Designing a nanobody against an ArsR-type helix-turn-helix protein

Our target is an HTH arsR-type domain-containing protein from an unclassified member of the Elusimicrobiota. The site we are looking at spans a pair of strands, the loops beside them and neighboring helices.

Here is the target sequence, which may be one domain of the protein: MQYERIFKALSDKTRLRILYVLLKAGKALCICEIMDALQLAHYNISRHMKDLKVTGLVNEKRVGKFIFYALDDSGNRFIKDIIKAVDSIPGNDFRDDMGRLKKRLSLREDNKCVIGILKNGISK

And here is the starting nanobody: QVQLVESGGGLVQAGGSLRLSCAASERTFSNYPVGWFRQAPGKEREFVAAITSILGRTDYADSVKGRFTISRDNNKNTISLQMNSLKPEDTAVYYCAALNFPIDRRYPEYYDHWGQGTQVTVSS

Folding the sequences together gives this model.
Amino acid sequence: MQYERIFKALSDKTRLRILYVLLKAGKALCICEIMDALQLAHYNISRHMKDLKVTGLVNEKRVGKFIFYALDDSGNRFIKDIIKAVDSIPGNDFRDDMGRLKKRLSLREDNKCVIGILKNGISK
Amino acid sequence: QVQLVESGGGLVQAGGSLRLSCAASERTFSNYPVGWFRQAPGKEREFVAAITSILGRTDYADSVKGRFTISRDNNKNTISLQMNSLKPEDTAVYYCAALNFPIDRRYPEYYDHWGQGTQVTVSS
Repeated sequence: MQYERIFKALSDKTRLRILYVLLKAGKALCICEIMDALQLAHYNISRHMKDLKVTGLVNEKRVGKFIFYALDDSGNRFIKDIIKAVDSIPGNDFRDDMGRLKKRLSLREDNKCVIGILKNGISK
Repeated sequence: QVQLVESGGGLVQAGGSLRLSCAASERTFSNYPVGWFRQAPGKEREFVAAITSILGRTDYADSVKGRFTISRDNNKNTISLQMNSLKPEDTAVYYCAALNFPIDRRYPEYYDHWGQGTQVTVSS
């Protein structure tokens, strides 16, 4: 484990927002859901997700045609302490992200991600 | 290979209490999100409760909320389900399960490791 890389990863607000929404959701999210929550483009989220994956803070799993991302729930004590630190950040900075995430998650069908970015707040 | 063993089931009068325990063969069990599920005769296996590994966040089925409490003891490598105010409709085989990747803790198809179950019978 390269501890300095973990702290470097945490020094970016977008990566903190990603970690925060994954943490508060308490479940894996697909990239489209993270994009809608943060209102950021695919390339932006994908780049930051790559950085988070290399540190071991985030894992991915392919399920069908979707790639899901989750916090590393493996119980590494250092990672757990880092996640506790992120959880302690006051929620007012992330309120809008969480509101949009909650709305996006309500659109899941049979517990699967809905394809595409919503237009006018409706995905079909 | 993770092996899960439930204990604490039995026969109890309505209004009574039972405490179920789930133990694992591997020391890394504390690193897994864990869920409790139950299955009554002729019914599908249903979600009862879950607890995360990192923050110990809990989730409960509406039918048991306020009566059941899930907790984790990382020192003993066990998960417990305290079941209070038991009703005849709580009669079922109770299973603990561990989740490697948390797509959704409420759905049994996402759980990777299962115990063999313990019978809970609530008499009127």

Residues are numbered sequentially along each chain, without an antibody numbering scheme. All structures and outcomes here are computed, and none has been checked by experiment.

At the start, the binder's CDR3 lays F101 and I103 on the target's strands, while its D104 pairs with target K27. In CDR2, I54, L55 and R57 meet the target's helices, and CDR1 touches the loop around target D73. We compare each design with the baseline, meaning the best design so far.

We begin with S53->K/P102->I/R105->S, and predicted affinity decreases. In the baseline, binder S53 hydrogen-bonds to target D73, and binder P102 and R105 bond to the target backbone at A28 and G26. The variant cannot be placed reliably, so we cannot tell which bonds survive.

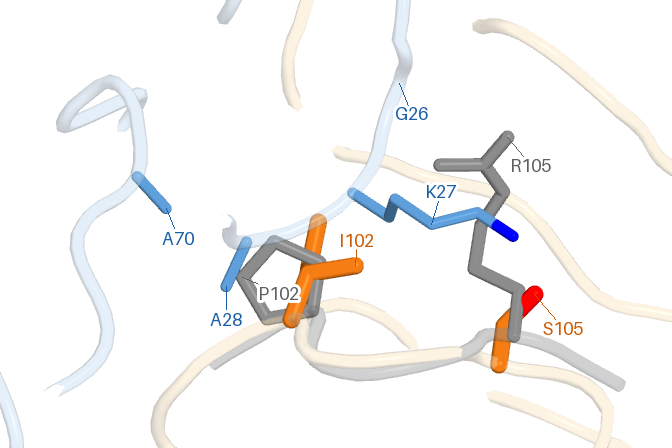
P102->I and R105->S near target G26, K27, A28 and A70, with old side chains in gray, new ones in orange and target residues in blue. Throughout, dashed lines are the polar contacts of just the one model drawn; some don't hold up in repeat predictions, and the text doesn't count them.

The design S53->R/I54->H/D104->E is predicted to bind more weakly. Binder I54 normally rests against target D73 and I83, and histidine makes that position more polar. Glutamate keeps the charge that pairs with target K27 but lengthens the reach. Without a trustworthy structure, any of the three replacements could be responsible.

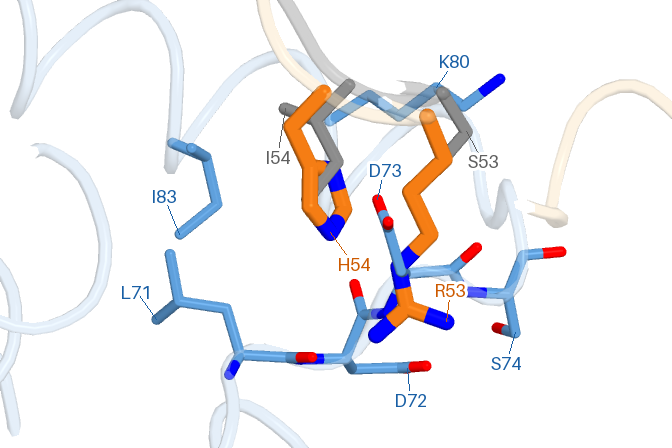
I54->H and S53->R, laid onto the baseline's pose, near target D73, K80 and I83.

With I103->F alone, predicted affinity increases. Isoleucine touches target V63 and F68; phenylalanine keeps both and reaches K61, while binder D104 settles against target K27. The broader ring probably covers more of this surface, including the hydrocarbon stem of the lysine. We carry F103 forward in the new baseline.

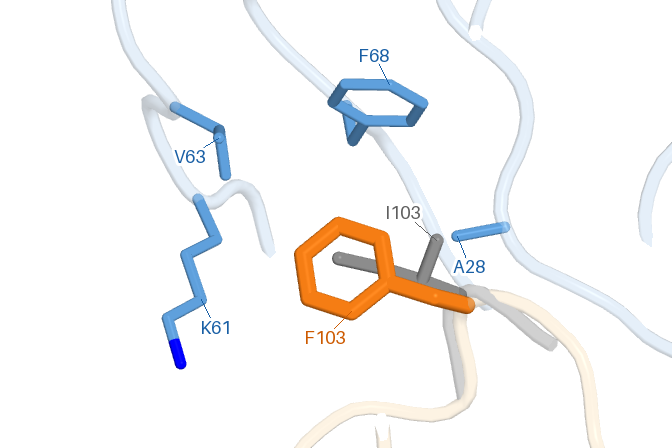
I103->F among target A28, K61, V63 and F68.

Next, P33->T/F101->L/Y110->F is expected to hurt badly. Binder P33 only grazes target D73, but binder F101 lies across target A28, N59 to K61, and F68 to A70. Binder Y110 hydrogen-bonds to target N111. Losing the ring at 101 or the hydroxyl at 110 could matter, though no dependable pose emerges to show it.

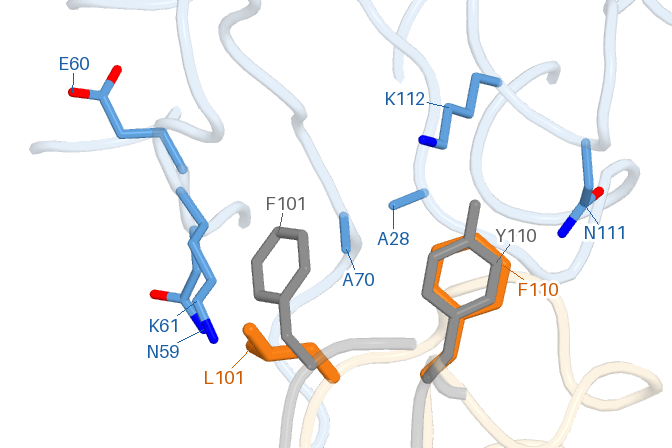
F101->L and Y110->F, superimposed on the baseline's pose, with target A28, N59, K61, A70 and N111.

S53->H/F101->I is predicted to be strongly deleterious. The binder's placement becomes uncertain. A branched aliphatic side chain may be a poor substitute for the flat ring on the strands, but the serine that bonds to target D73 is also gone, so we cannot separate the effects.

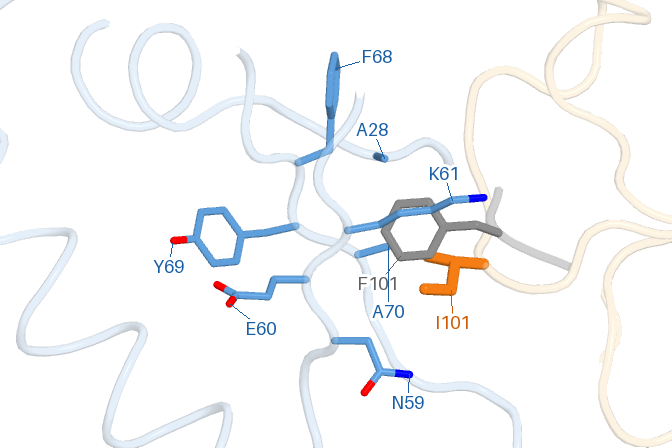
F101->I beside target A28, N59 to K61, and F68 to A70.

With L55->N/D104->S/R105->D, predicted affinity decreases sharply. Binder L55 sits against target L23, K84 and D87 in the baseline, and asparagine offers less nonpolar surface. The other replacements remove the partner of target K27 and reverse a charge near target G26. The new contacts remain unresolved.

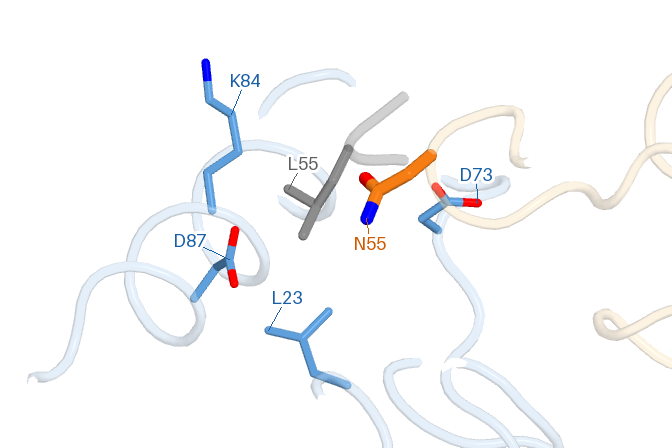
L55->N near target L23, D73, K84 and D87.

The pair R57->F/P102->Y is predicted to bind far more weakly. Binder R57 makes a salt bridge with target D87 and a hydrogen bond to the backbone of target L23, and a phenyl ring can supply neither. Tyrosine also adds bulk where proline meets target A70. Both explanations are conjecture, since the complex is poorly defined.

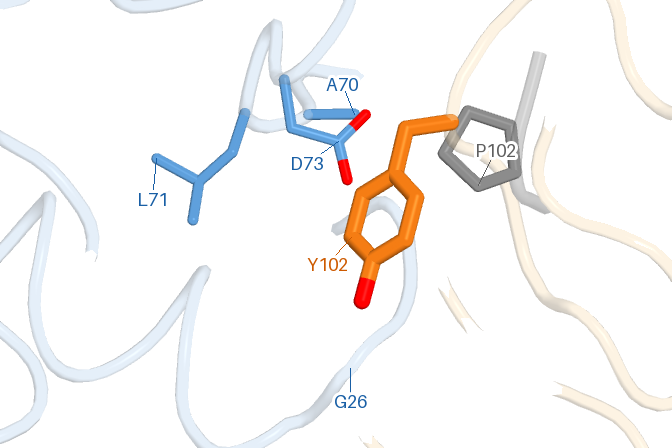
P102->Y alongside target G26, A70, L71 and D73.

Now take S53->N/F103->P/Y110->N, which is predicted to be very harmful. Proline removes the ring that covers target K61, V63 and F68, and it constrains the loop backbone. The asparagines replace hydrogen-bonding partners of target D73 and N111. We have no reliable pose to help divide the blame.

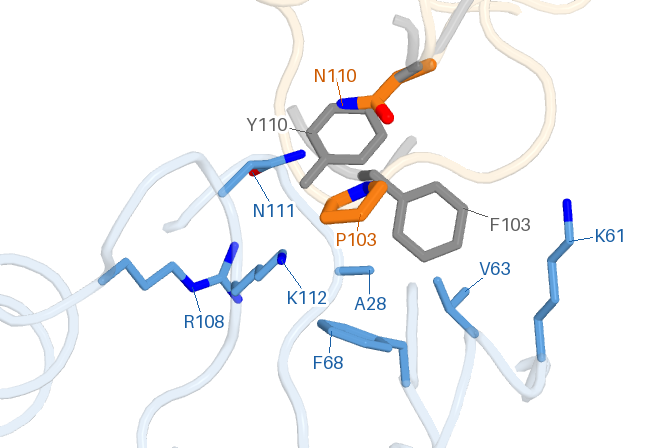
F103->P and Y110->N with target K61, V63, F68 and N111.

For the single replacement D104->S, predicted affinity decreases steeply. The aspartate lies against target K27 and N111 and forms a salt bridge with the lysine. Serine is shorter and uncharged, and the variant finds no convincing placement. Here the effect belongs to one position, and the missing charge pair is its likeliest cause.

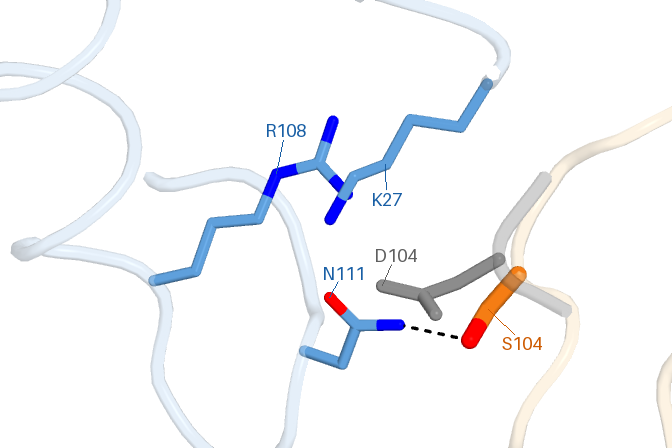
D104->S near target K27, R108 and N111.

F103->L/Y110->W is expected to hurt. Leucine stays hydrophobic but presents no aromatic face to target K61, V63 and F68, while tryptophan changes the shape of the residue that bonds to target N111. Either might fit less well, but the modelled arrangement is too uncertain to say.

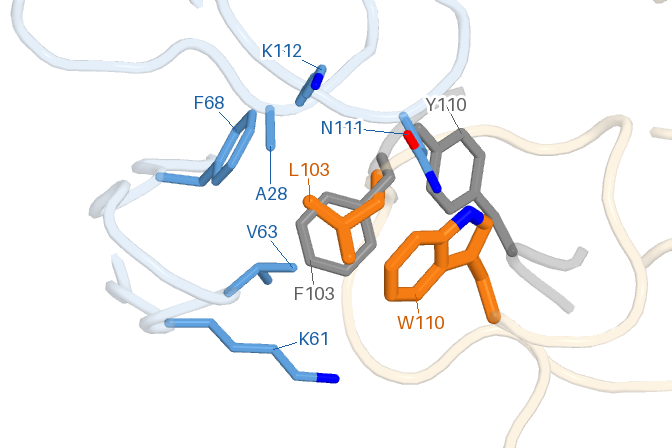
F103->L and Y110->W beside target K61, V63, F68 and N111.

The design N31->R/F103->W is predicted to bind more tightly. Tryptophan retains target K61, V63 and F68 and adds A28. Binder R31 gives up asparagine's hydrogen bonds to the backbone of target S74 and G75, and merely brushes that loop. Elsewhere, binder L55 gains contact with target I83, while binder S53 loses its bond to target D73. The larger ring is a plausible source of the gain, although it is not tested alone. Both replacements enter the baseline.

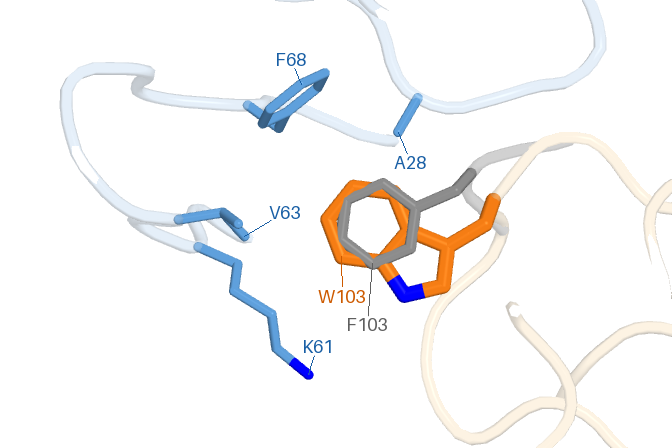
F103->W among target A28, K61, V63 and F68.

By itself, P102->R is predicted to be highly deleterious. Proline rests on target A70 and makes a backbone hydrogen bond with target A28. Arginine is longer, charged and more flexible, which may unsettle this particular version of CDR3, but there is no credible pose to inspect.

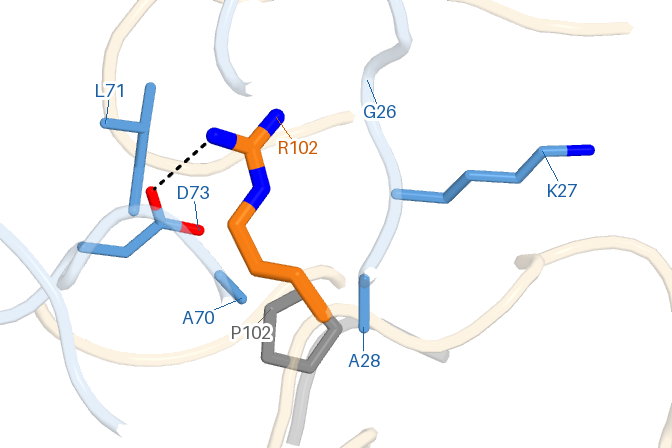
P102->R with target G26, K27, A28, A70 and D73.

When we combine I54->L/P102->R, predicted affinity decreases relative to the baseline. This time we can read the contacts. Binder R102 keeps the backbone bond to target A28 and forms a salt bridge with target D73. Binder L54 keeps target L71, D73 and I83 and adds K80. Against that, position 102 leaves target A70, and binder R57 loses its bond to target L23, losses that may outweigh the gains.

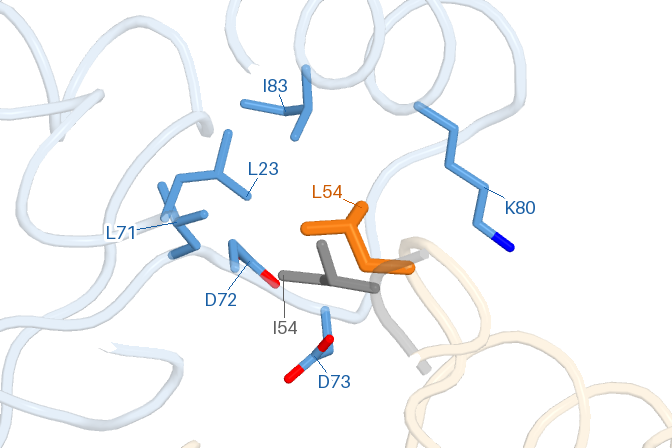
I54->L near target L71, D73, K80 and I83.

S53->R/L55->M is predicted to bind much more weakly. Arginine turns a glancing contact with target D73 into a salt bridge. Methionine, however, keeps only target K84 and D87, losing L23 and I83, and binder D104 parts from target N111. The new charge pair apparently cannot make up for the lost packing.

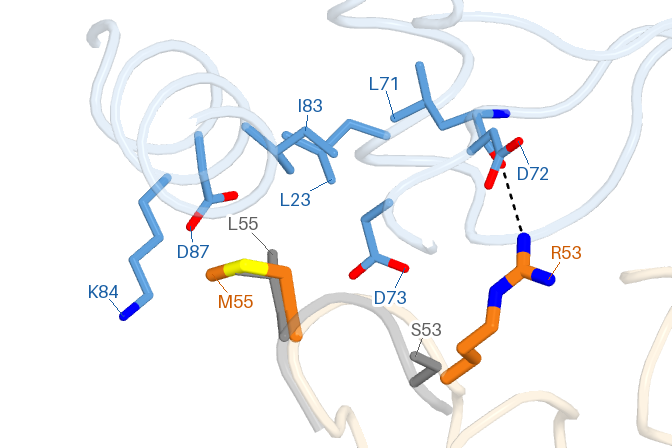
L55->M and S53->R beside target L23, D73, I83, K84 and D87.

The replacement L55->V is predicted to be harmful. Valine still touches target L23, K84 and D87 but falls short of I83, although binder R57 gains a bond to the backbone of target K24. Since both side chains are hydrophobic, leucine's advantage probably lies in its reach and shape.

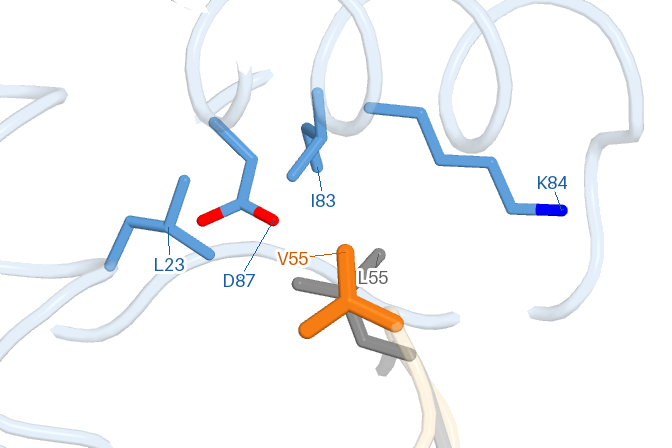
L55->V among target L23, I83, K84 and D87.

With R31->S/I54->M/D104->F, we see a large decrease in predicted affinity. Binder R31 has little contact to lose, whereas binder I54 lies against target L71, D73 and I83. Phenylalanine at 104 cannot form the salt bridge to target K27. The earlier serine result makes that a reasonable suspect, though this variant's position on the target is unclear.

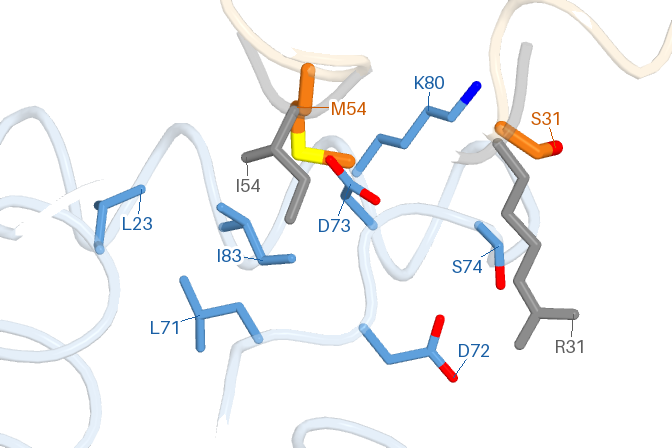
I54->M and R31->S near target L71, D73, S74 and I83.

P102->M/Y107->R is expected to hurt a great deal. Methionine preserves the contacts with target A28 and A70 and adds G26, but arginine only skims target D110 and N111, where tyrosine rested on N111. Binder L55 also loses target I83, and binder D104 loses its salt bridge and packing with target K27. The damage may therefore come partly through residues that are themselves unchanged.

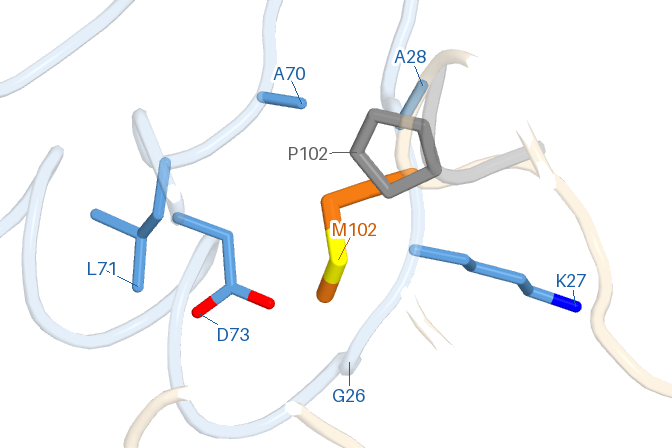
P102->M alongside target G26, K27, A28, A70 and D73.

For I54->L/P102->R/R105->L, predicted affinity increases. Binder L54 meets target L71, K80 and I83. Binder R102 lies along target G26 and K27, keeps the bond to A28 and pairs with D73. Binder W103 gains a backbone bond to target A28, and the backbone of binder S53 bonds to target K80.

There are costs as well. Binder R57 and Y110 lose bonds to the backbone of target L23 and N111, binder D104 leaves target N111, and the binder's framework R72 approaches the like-charged target K80. L105 gives up arginine's bond to target G26 and makes no lasting contact, yet it is the only difference from the earlier I54->L/P102->R design. Its own contacts do not explain the gain; perhaps removing a nearby positive charge lets R102 and its loop settle differently. All three replacements are kept.

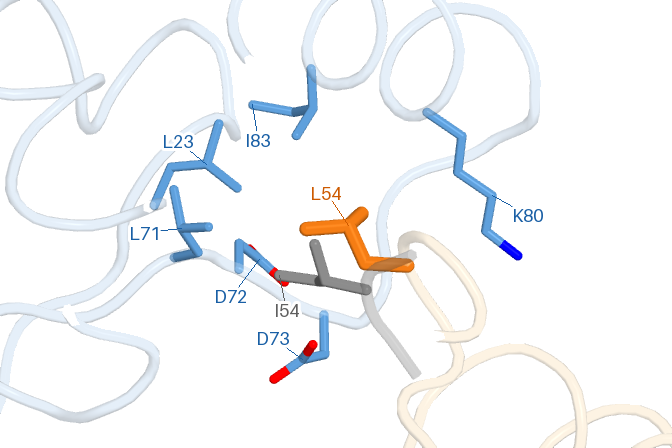
I54->L with target L23, L71, D73, K80 and I83.

That design is the best overall, carrying N31->R/I54->L/P102->R/I103->W/R105->L relative to the start. It is predicted to bind far more tightly than the starting nanobody, with moderate confidence in the modelled interface.

Its sequence is: QVQLVESGGGLVQAGGSLRLSCAASERTFSRYPVGWFRQAPGKEREFVAAITSLLGRTDYADSVKGRFTISRDNNKNTISLQMNSLKPEDTAVYYCAALNFRWDLRYPEYYDHWGQGTQVTVSS

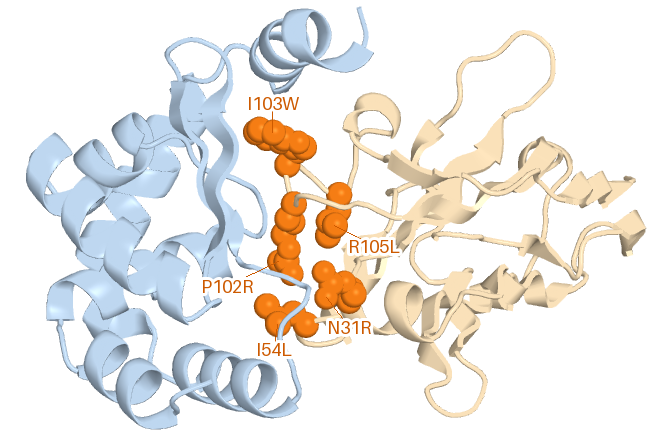
The whole final complex, with the target in pale blue, the binder in pale orange and side chains that differ from the start as orange spheres.

So what does this target want from a binder? The predictions favor aromatic rings on its strands, with phenylalanine at binder position 101 and a large ring at 103, although F101 is only ever replaced alongside other residues. They favor aspartate at 104 facing target K27, and a CDR3 backbone that bonds to target A28. In CDR2, they favor hydrophobic side chains at 54 and 55 around target I83, particularly leucine at 55, with R57 retained opposite target D87.

Arginine at binder position 102 can reach target D73, but it is favored only together with leucines at 54 and 105. The predictions argue against removing the charge at 104, shortening 55 or giving up the aromatic rings. Every design that enlarges binder S53 also fares worse, though always with other replacements present. Above all, they favor adding a salt bridge only where the surrounding packing and the pairing with target K27 can hold.